# Designing a nanobody against an MqsA family antitoxin

The target is an MqsA family antitoxin from a type II toxin-antitoxin system of Bacillota, possibly just one domain of the protein.

Target sequence: MDCFLCKGKLTESTTTYVADLGNIIVIVKNVPCHKCIQCGEESFSGTVVAQLERIVDQLRSTLTEIAVVNYDNRAA

Starting nanobody: QVQLVESGGGLVQAGGSLRLSCAASGFTLGVYNVAWFRRAPGKEREFVAYISFSGSDTEYTDSVKGRFTISRDHAKNTVSLQMNSLRPEDTAVYYCAKGRDYDYEDENYWGQGTRVTVSA

Here is the predicted structure of the unmutated complex.
Amino acid sequence: MDCFLCKGKLTESTTTYVADLGNIIVIVKNVPCHKCIQCGEESFSGTVVAQLERIVDQLRSTLTEIAVVNYDNRAA
Amino acid sequence: QVQLVESGGGLVQAGGSLRLSCAASGFTLGVYNVAWFRRAPGKEREFVAYISFSGSDTEYTDSVKGRFTISRDHAKNTVSLQMNSLRPEDTAVYYCAKGRDYDYEDENYWGQGTRVTVSA
Repeated sequence: MDCFLCKGKLTESTTTYVADLGNIIVIVKNVPCHKCIQCGEESFSGTVVAQLERIVDQLRSTLTEIAVVNYDNRAA
Repeated sequence: QVQLVESGGGLVQAGGSLRLSCAASGFTLGVYNVAWFRRAPGKEREFVAYISFSGSDTEYTDSVKGRFTISRDHAKNTVSLQMNSLRPEDTAVYYCAKGRDYDYEDENYWGQGTRVTVSA
């Protein structure tokens, strides 16, 4: 698979996912991704997307304004 | 059921503005990179604007730079395209796509889009 924007080679990497949901800012560290070595575009696989959605949904229900968790262990 | 819905198109005079919206229902759009494309009558679909899942990286085709701004709102689960200083050559049907869906060639996949008509 190559980069859509520039046709460069993709490599496996990790990134930090940040989403401001209004009532809470969610930060998920060490998320597996593919990164273009030429332009730096990052993207998530379908498996990672599903896990991110679950992690974000769980964090929405907390009574906090910011949550920082690690993708692998999903620390509360 | 995964669905993206484009809205906000219409008829506007040259120099005017429109704001397009790409909304997701039933899934989290915020985990995907998103791009807008457009197709004018008799032409192939062309790239317009791109935004990364973080919102920090954007790209635009040269003809719209300085006039169009792509943005996203994780809380509303939307991506928007603010189109200012519209010109007749911006007349097209506009489509949004997530992730690798940019590569789909099937016209049924792309749906109806939202029509923008810019009169002189």

The target site spans a helix bearing Val49, Leu52, Glu53 and Val56, strands bearing Tyr17, His34 and Glu41 to Ser43, and loops bearing Phe4 and Phe44. Numbering is sequential along each chain and follows no antibody scheme.

All structures and binding effects described here are computed rather than measured. Each mutant changes the running best, initially the starting nanobody.

## 1. Tyr32→Arg + Tyr102→Phe

Predicted affinity falls sharply. In CDR1, Arg32 still packs on target Val49, while CDR3 position 102 trades a glancing contact with target Phe4 for His34 and Ser45. Binder Thr28 loses a hydrogen bond to target Glu53. Neither change can be blamed individually.

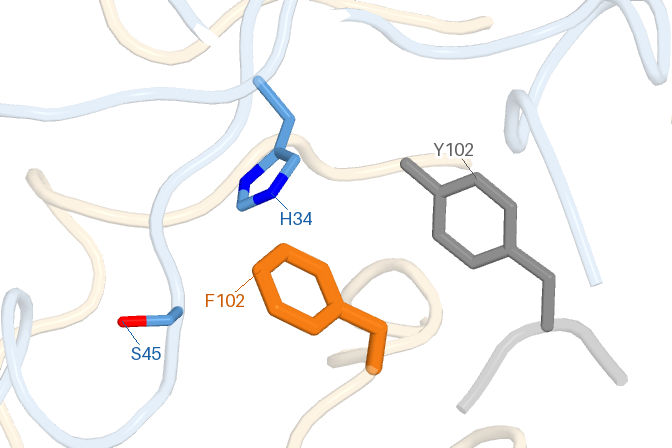
Tyr102→Phe near target His34 and Ser45, with the old binder laid onto the new pose (old side chain gray, new orange, target residues blue). The close-ups each come from a single predicted structure, whose polar contacts are dashed; a bond that most other predictions lack is treated as absent in the text.

## 2. Gly30→Glu

This change is computed to be strongly unfavorable. The backbone of Gly30, in CDR1, hydrogen-bonds to target Tyr17, whereas the mutant cannot be placed reliably. A large, charged side chain may not fit here.

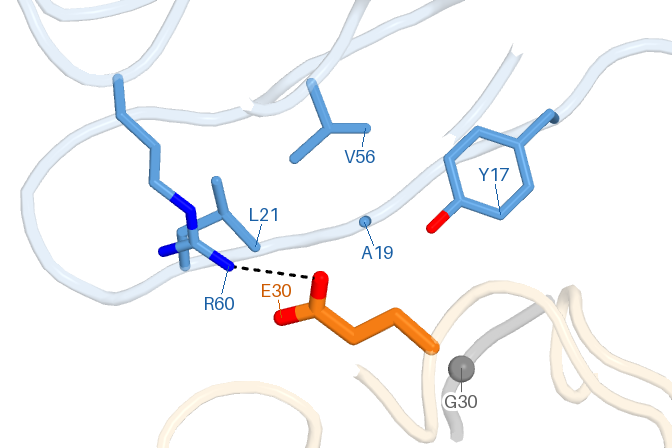
Gly30→Glu with target Tyr17, Ala19, Leu21, Val56 and Arg60.

## 3. Gly30→Ser + Phe53→Pro

By the model, this mutant is far less likely to bind. The Gly30 bond to target Tyr17 and the packing of CDR2's Phe53 on target Tyr17, Glu42 and Phe44 give way to an uncertain pose. Both changes restrict the backbone, so either could distort a loop.

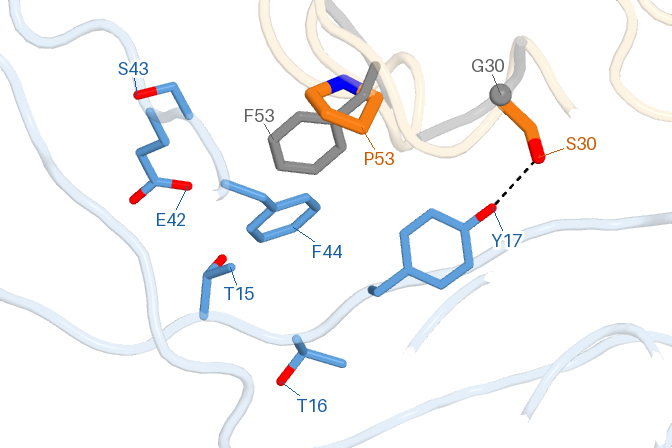
Gly30→Ser + Phe53→Pro with target Tyr17, Glu42 and Phe44.

## 4. Gly30→Val + Arg100→Gln

The pair is inferior by the score. Val30 keeps the backbone bond to target Tyr17. In CDR3, Gln100 packs on target Val49, abandoning arginine's salt bridge to target Asp2 and contact with Phe4. Binder Asp101 gains a backbone bond to target Phe44, but binder Thr28 loses a bond to target Glu53. The losses may outweigh the gains.

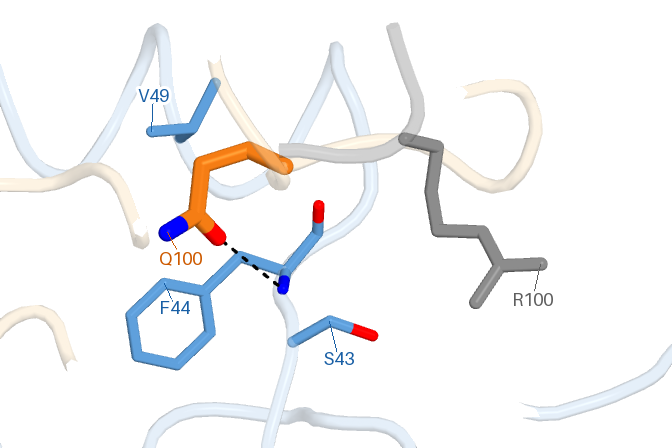
Arg100→Gln near target Ser43, Phe44 and Val49, with the old binder laid onto the new pose.

## 5. Val31→Ile

Predicted affinity falls. CDR1's Val31 rests against target Tyr17, Val49 and Leu52, and isoleucine adds target Phe44 and Glu53. The extra contacts do not explain the decline, though isoleucine's shape may fit awkwardly.

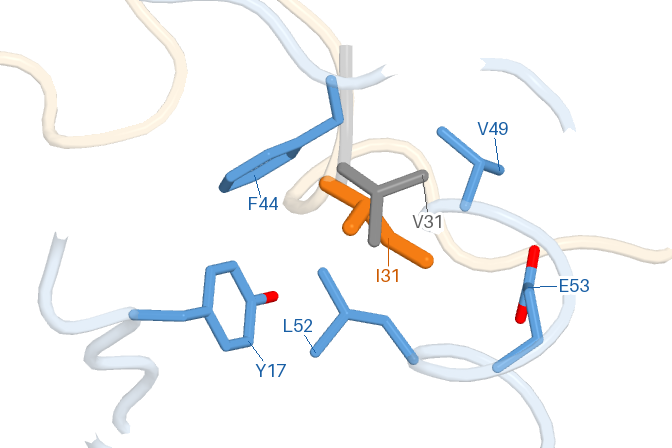
Val31→Ile with target Tyr17, Phe44, Val49, Leu52 and Glu53.

## 6. Asp103→Leu

This change is predicted to destabilize the complex. Asp103 in CDR3 has no lasting target contact, while leucine reaches target Phe4. Binder Thr28 again loses a hydrogen bond to target Glu53, perhaps costing more than the packing returns.

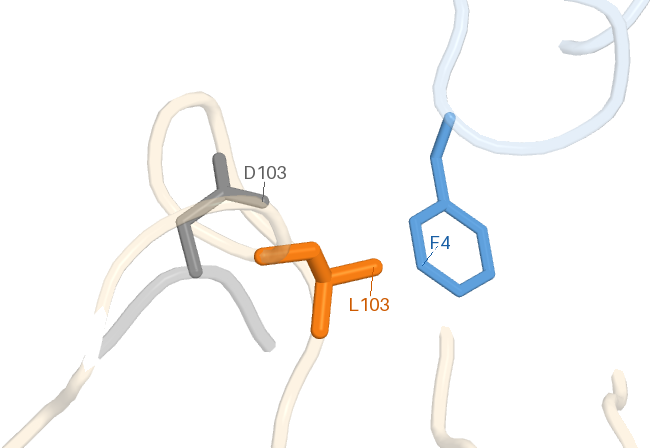
Asp103→Leu near target Phe4, with the old binder laid onto the new pose.

## 7. Val31→Phe

Predicted affinity rises, and this mutant becomes the running best. Phe31 retains target Tyr17, Val49 and Leu52 and extends along the helix to Glu53 and Val56, although binder Thr28 stops packing on target Glu53. A flat ring probably fills this largely hydrophobic patch better than branched valine or isoleucine.

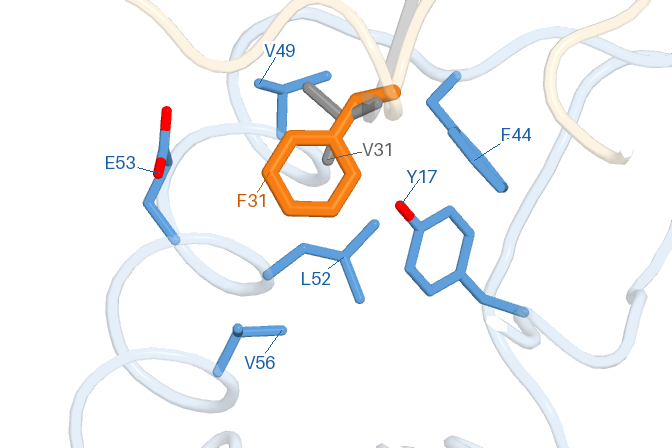
Val31→Phe with target Tyr17, Val49, Leu52, Glu53 and Val56.

## 8. Phe31→Asp

The mutant is far inferior by the score. With the ring gone from target Tyr17 and the helix, no dependable pose emerges. Burying a carboxylate among nonpolar groups, near target Glu53, would plausibly be costly.

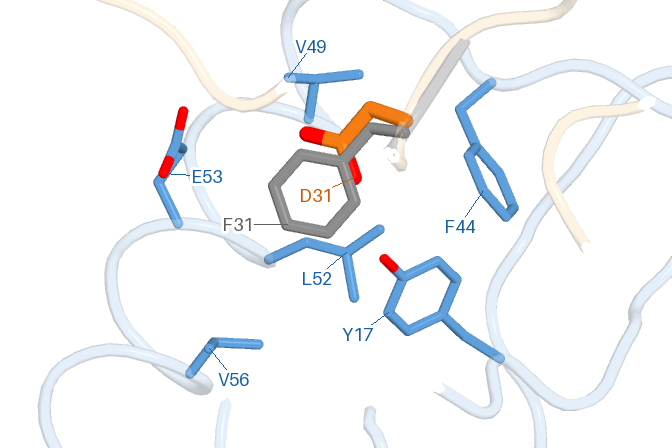
Phe31→Asp laid onto the earlier pose, with target Tyr17, Leu52, Glu53 and Val56.

## 9. Phe53→Gln + Tyr102→Phe

Together these are computed to be unfavorable. Gln53 keeps target Phe44 but loses Tyr17 and Glu42. Binder Tyr102 now lies against target Met1, Leu10, His34 and Ser43, of which phenylalanine retains only Met1 and Leu10. Binder Gly30 also loses its bond to target Tyr17. Either change could be responsible.

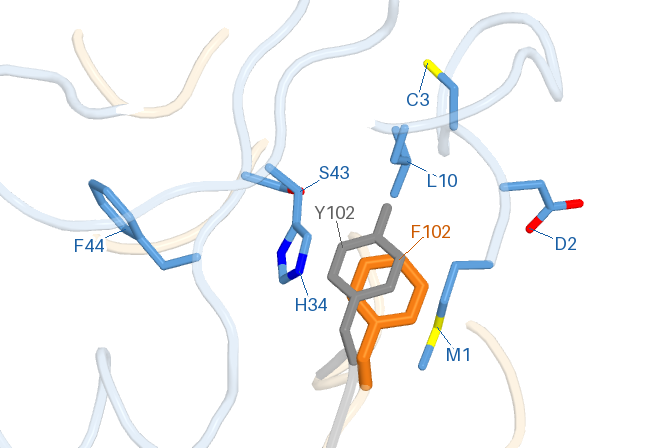
Tyr102→Phe with target Met1, Leu10, His34 and Ser43.

## 10. Gly99→Asp

This CDR3 change is predicted to stabilize the complex and joins Phe31 in the running best. Glycine only grazes target Phe4, whereas aspartate packs against it. That packing may offset drawbacks at target Glu41, which loses a hydrogen bond from binder Asn33 and meets the like charge of binder Asp57.

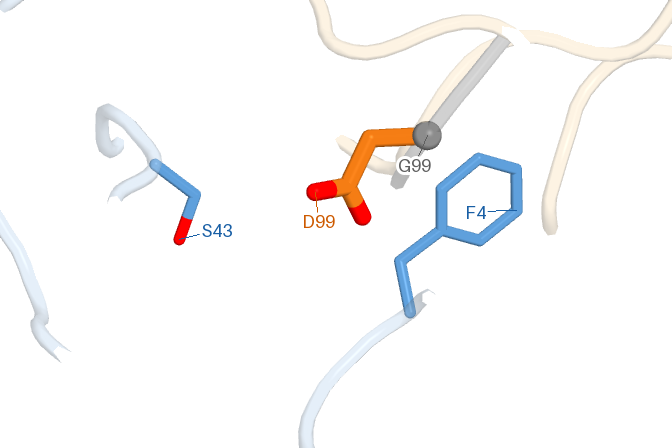
Gly99→Asp with target Phe4 and Ser43.

## 11. Phe53→Ile

Predicted affinity is essentially unchanged, so the running best stays. Ile53 loses target Glu42 but still covers Tyr17 and Phe44, suggesting that nonpolar bulk suffices without a ring.

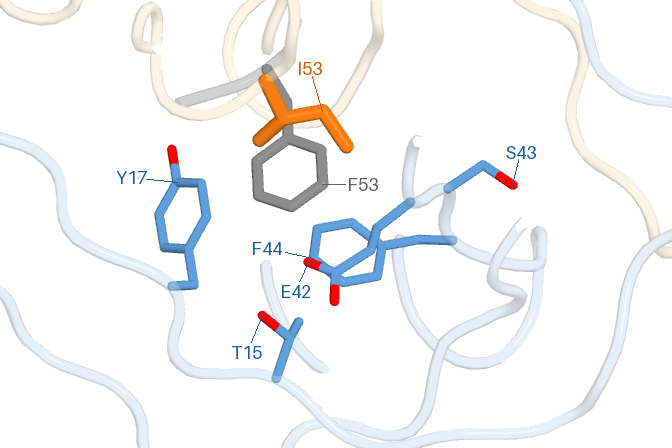
Phe53→Ile with target Tyr17, Glu42 and Phe44.

## 12. Phe27→Tyr + Asn33→Ser

The model makes this CDR1 mutant less likely to bind. Either ring at position 27 only brushes target Glu53. Asn33 packs on target Phe4 and hydrogen-bonds to the target's Glu42 backbone, while the shorter serine bonds to target Glu41 instead. Binder Asp99 also comes near that glutamate, possibly adding repulsion.

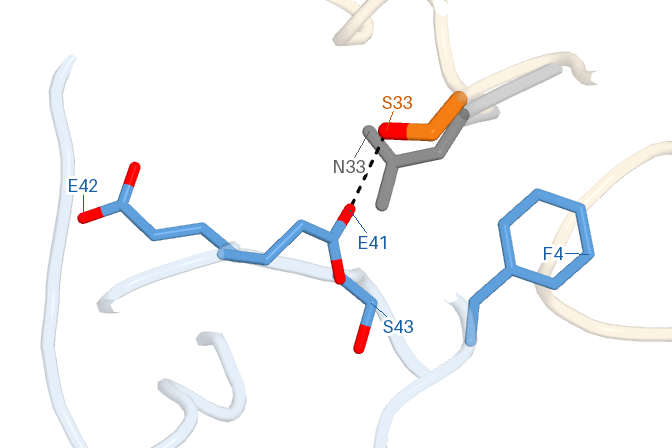
Asn33→Ser with target Phe4, Glu41 and Glu42.

## 13. Asp99→Met

The change is computed to be about neutral and is not kept. Methionine also packs on target Phe4, though binder Asn33 and Ala35 lose contact with that ring. Packing therefore seems more important than charge at position 99.

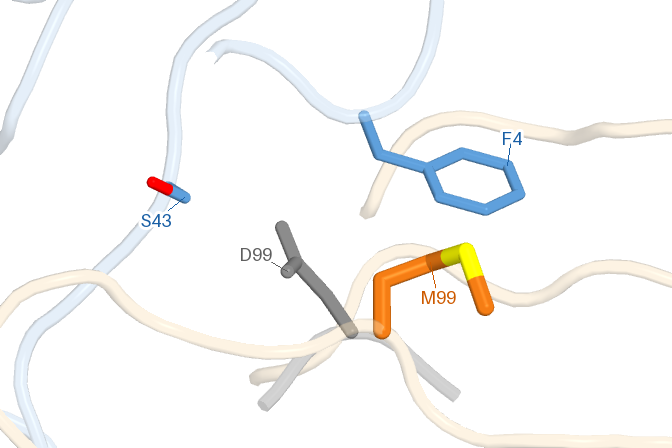
Asp99→Met with target Phe4 and Ser43.

## 14. Phe27→His + Phe53→Ile

This pair is superior by the score, and both changes enter the running best. Ile53 again covers target Tyr17 and Phe44, and His27, like phenylalanine, hardly reaches target Glu53. Binder Arg100 gains packing on target Met1 and His34, plus a hydrogen bond to the latter. Since Ile53 alone is neutral, His27 appears to help, perhaps only in combination, but its own contacts do not show how.

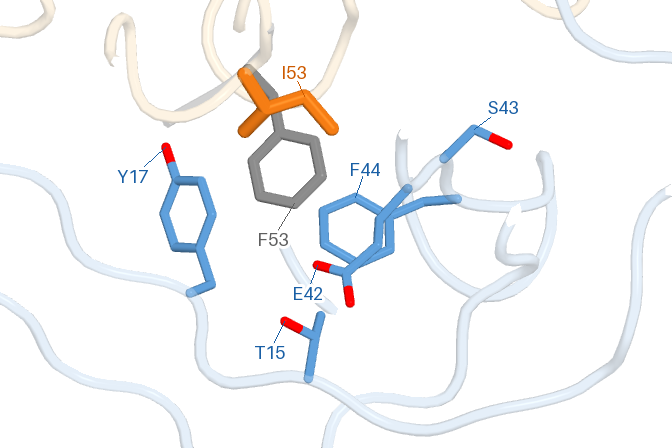
Phe53→Ile with target Thr15, Tyr17, Glu42 and Phe44.

## 15. Phe31→Val

With this reversal, predicted affinity falls. Valine holds target Tyr17, Val49 and Leu52 but no longer reaches Glu53 or Val56, and binder Thr28 exchanges a hydrogen bond to target Glu53 for packing. This supports the value of the ring's reach.

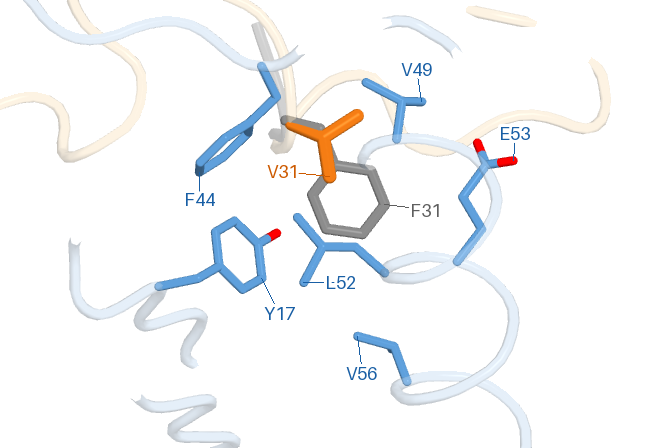
Phe31→Val with target Tyr17, Val49, Leu52, Glu53 and Val56.

## 16. Thr28→Lys + Asn33→Thr

These CDR1 changes are predicted to destabilize the complex. Despite its complementary charge, Lys28 scarcely meets target Glu53, and threonine's hydrogen bonds are lost. Thr33 keeps target Phe4 but bonds to Glu41 instead of the Glu42 backbone. The pose shifts, separating binder Phe31 from target Val56 and breaking binder Tyr50's bond to target Glu41.

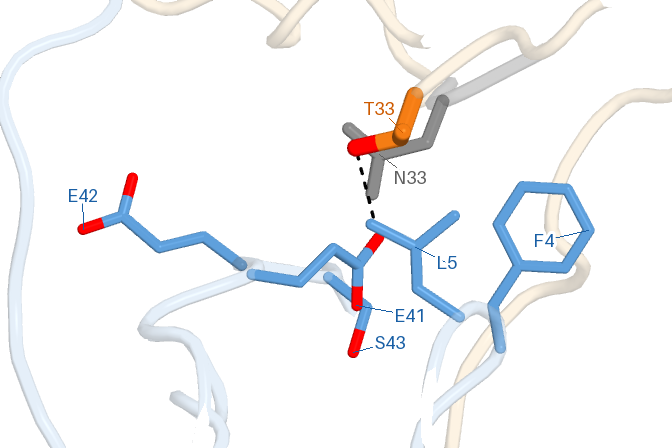
Asn33→Thr with target Phe4, Leu5, Glu41 and Glu42.

## 17. Asp99→His

Histidine is inferior by the score. It keeps the packing on target Phe4 and adds a hydrogen bond to that residue's backbone, but binder Arg100 loses its hold on target His34. The rigid ring may disturb its neighbor in a way that aspartate and flexible methionine do not.

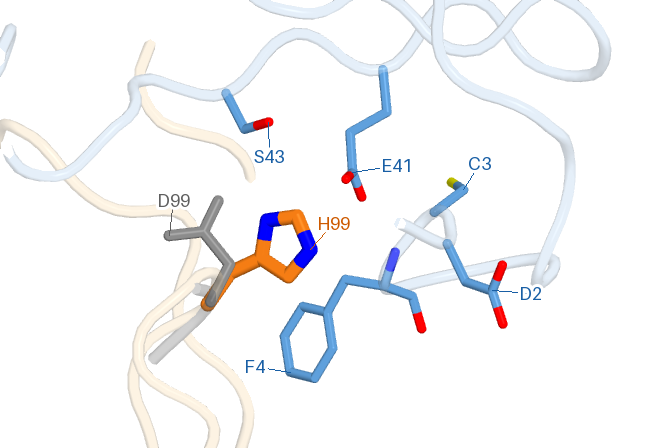
Asp99→His with target Asp2, Phe4, Glu41 and Ser43.

## 18. Phe31→Tyr + Arg100→Phe

Predicted affinity falls steeply. Tyr31 keeps phenylalanine's partners, although binder Thr28 loses its bonds to target Glu53. Arg100 packs on target Met1 and hydrogen-bonds to target His34, Ser43 and the Phe44 backbone, whereas Phe100 merely skims target Phe44 and Gly46. Losing that network is a likely cause, but the new hydroxyl may contribute.

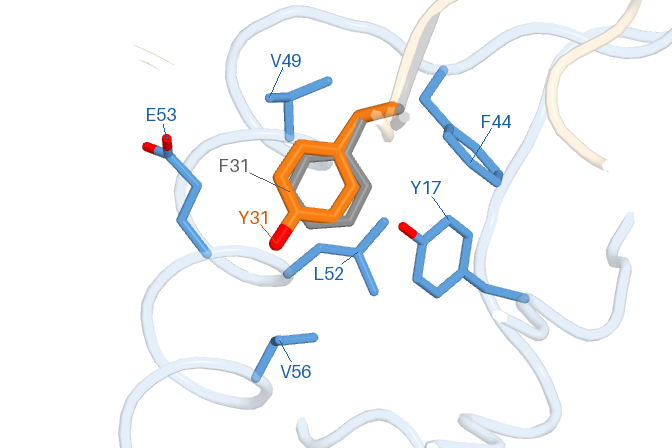
Phe31→Tyr with target Tyr17, Val49, Leu52, Glu53 and Val56.

## 19. Phe31→Leu + Arg100→His

The combination is computed to be unfavorable. Leu31 gains target Phe44 but loses Val56. His100, probably too short to replace arginine's hydrogen bonds, has only a faint contact with target Met1. The effects cannot be separated.

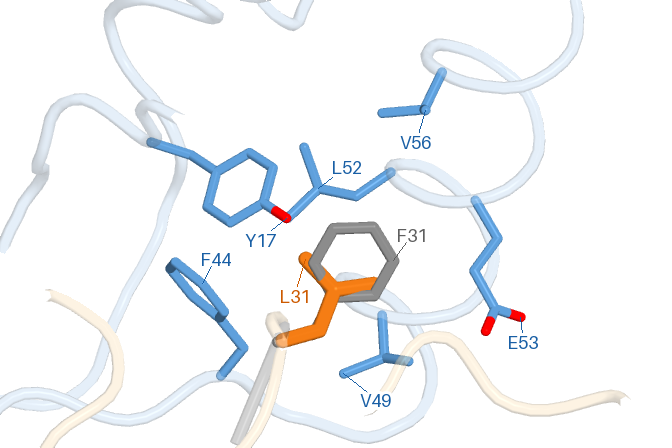
Phe31→Leu with target Tyr17, Phe44, Leu52 and Val56.

## What this target wants from a binder

The overall best is mutant 14, carrying Phe27→His + Val31→Phe + Phe53→Ile + Gly99→Asp. It is far superior to the start by the score, and its interface is predicted with confidence.

Final sequence: QVQLVESGGGLVQAGGSLRLSCAASGHTLGFYNVAWFRRAPGKEREFVAYISISGSDTEYTDSVKGRFTISRDHAKNTVSLQMNSLRPEDTAVYYCAKDRDYDYEDENYWGQGTRVTVSA

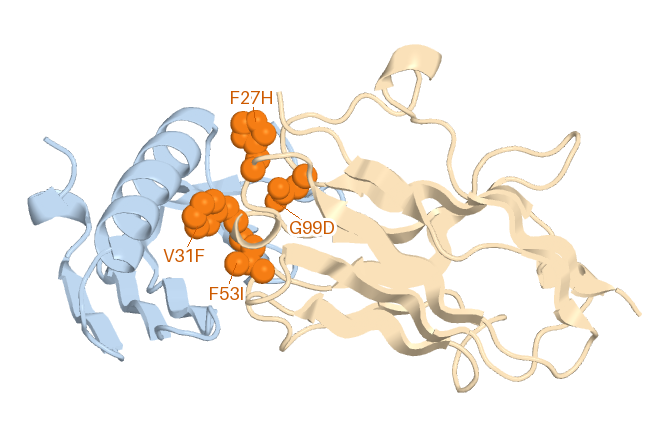
The final complex, with the target pale blue, the binder pale orange and side chains that differ from the start as orange spheres.

The predictions favor phenylalanine at binder position 31, spanning target Tyr17 and the helix, and a nonpolar side chain at 53 against target Tyr17 and Phe44. At binder position 99 they favor packing on target Phe4, with aspartate or methionine preferred to histidine. His27 is favored alongside Ile53, for unclear reasons.

The favored design also keeps its polar anchors: binder Thr28 on target Glu53, Asn33 on the target's Glu42 backbone, Tyr50 on target Glu41, and Arg100 on target His34, Ser43 and Phe44. Evidence for these is less direct, since Tyr50 is never changed and the others change only in pairs.

The predictions argue against aspartate or small branched residues at binder position 31, against replacing Gly30, and against accepting new contacts at the expense of existing hydrogen bonds from Thr28 or Arg100.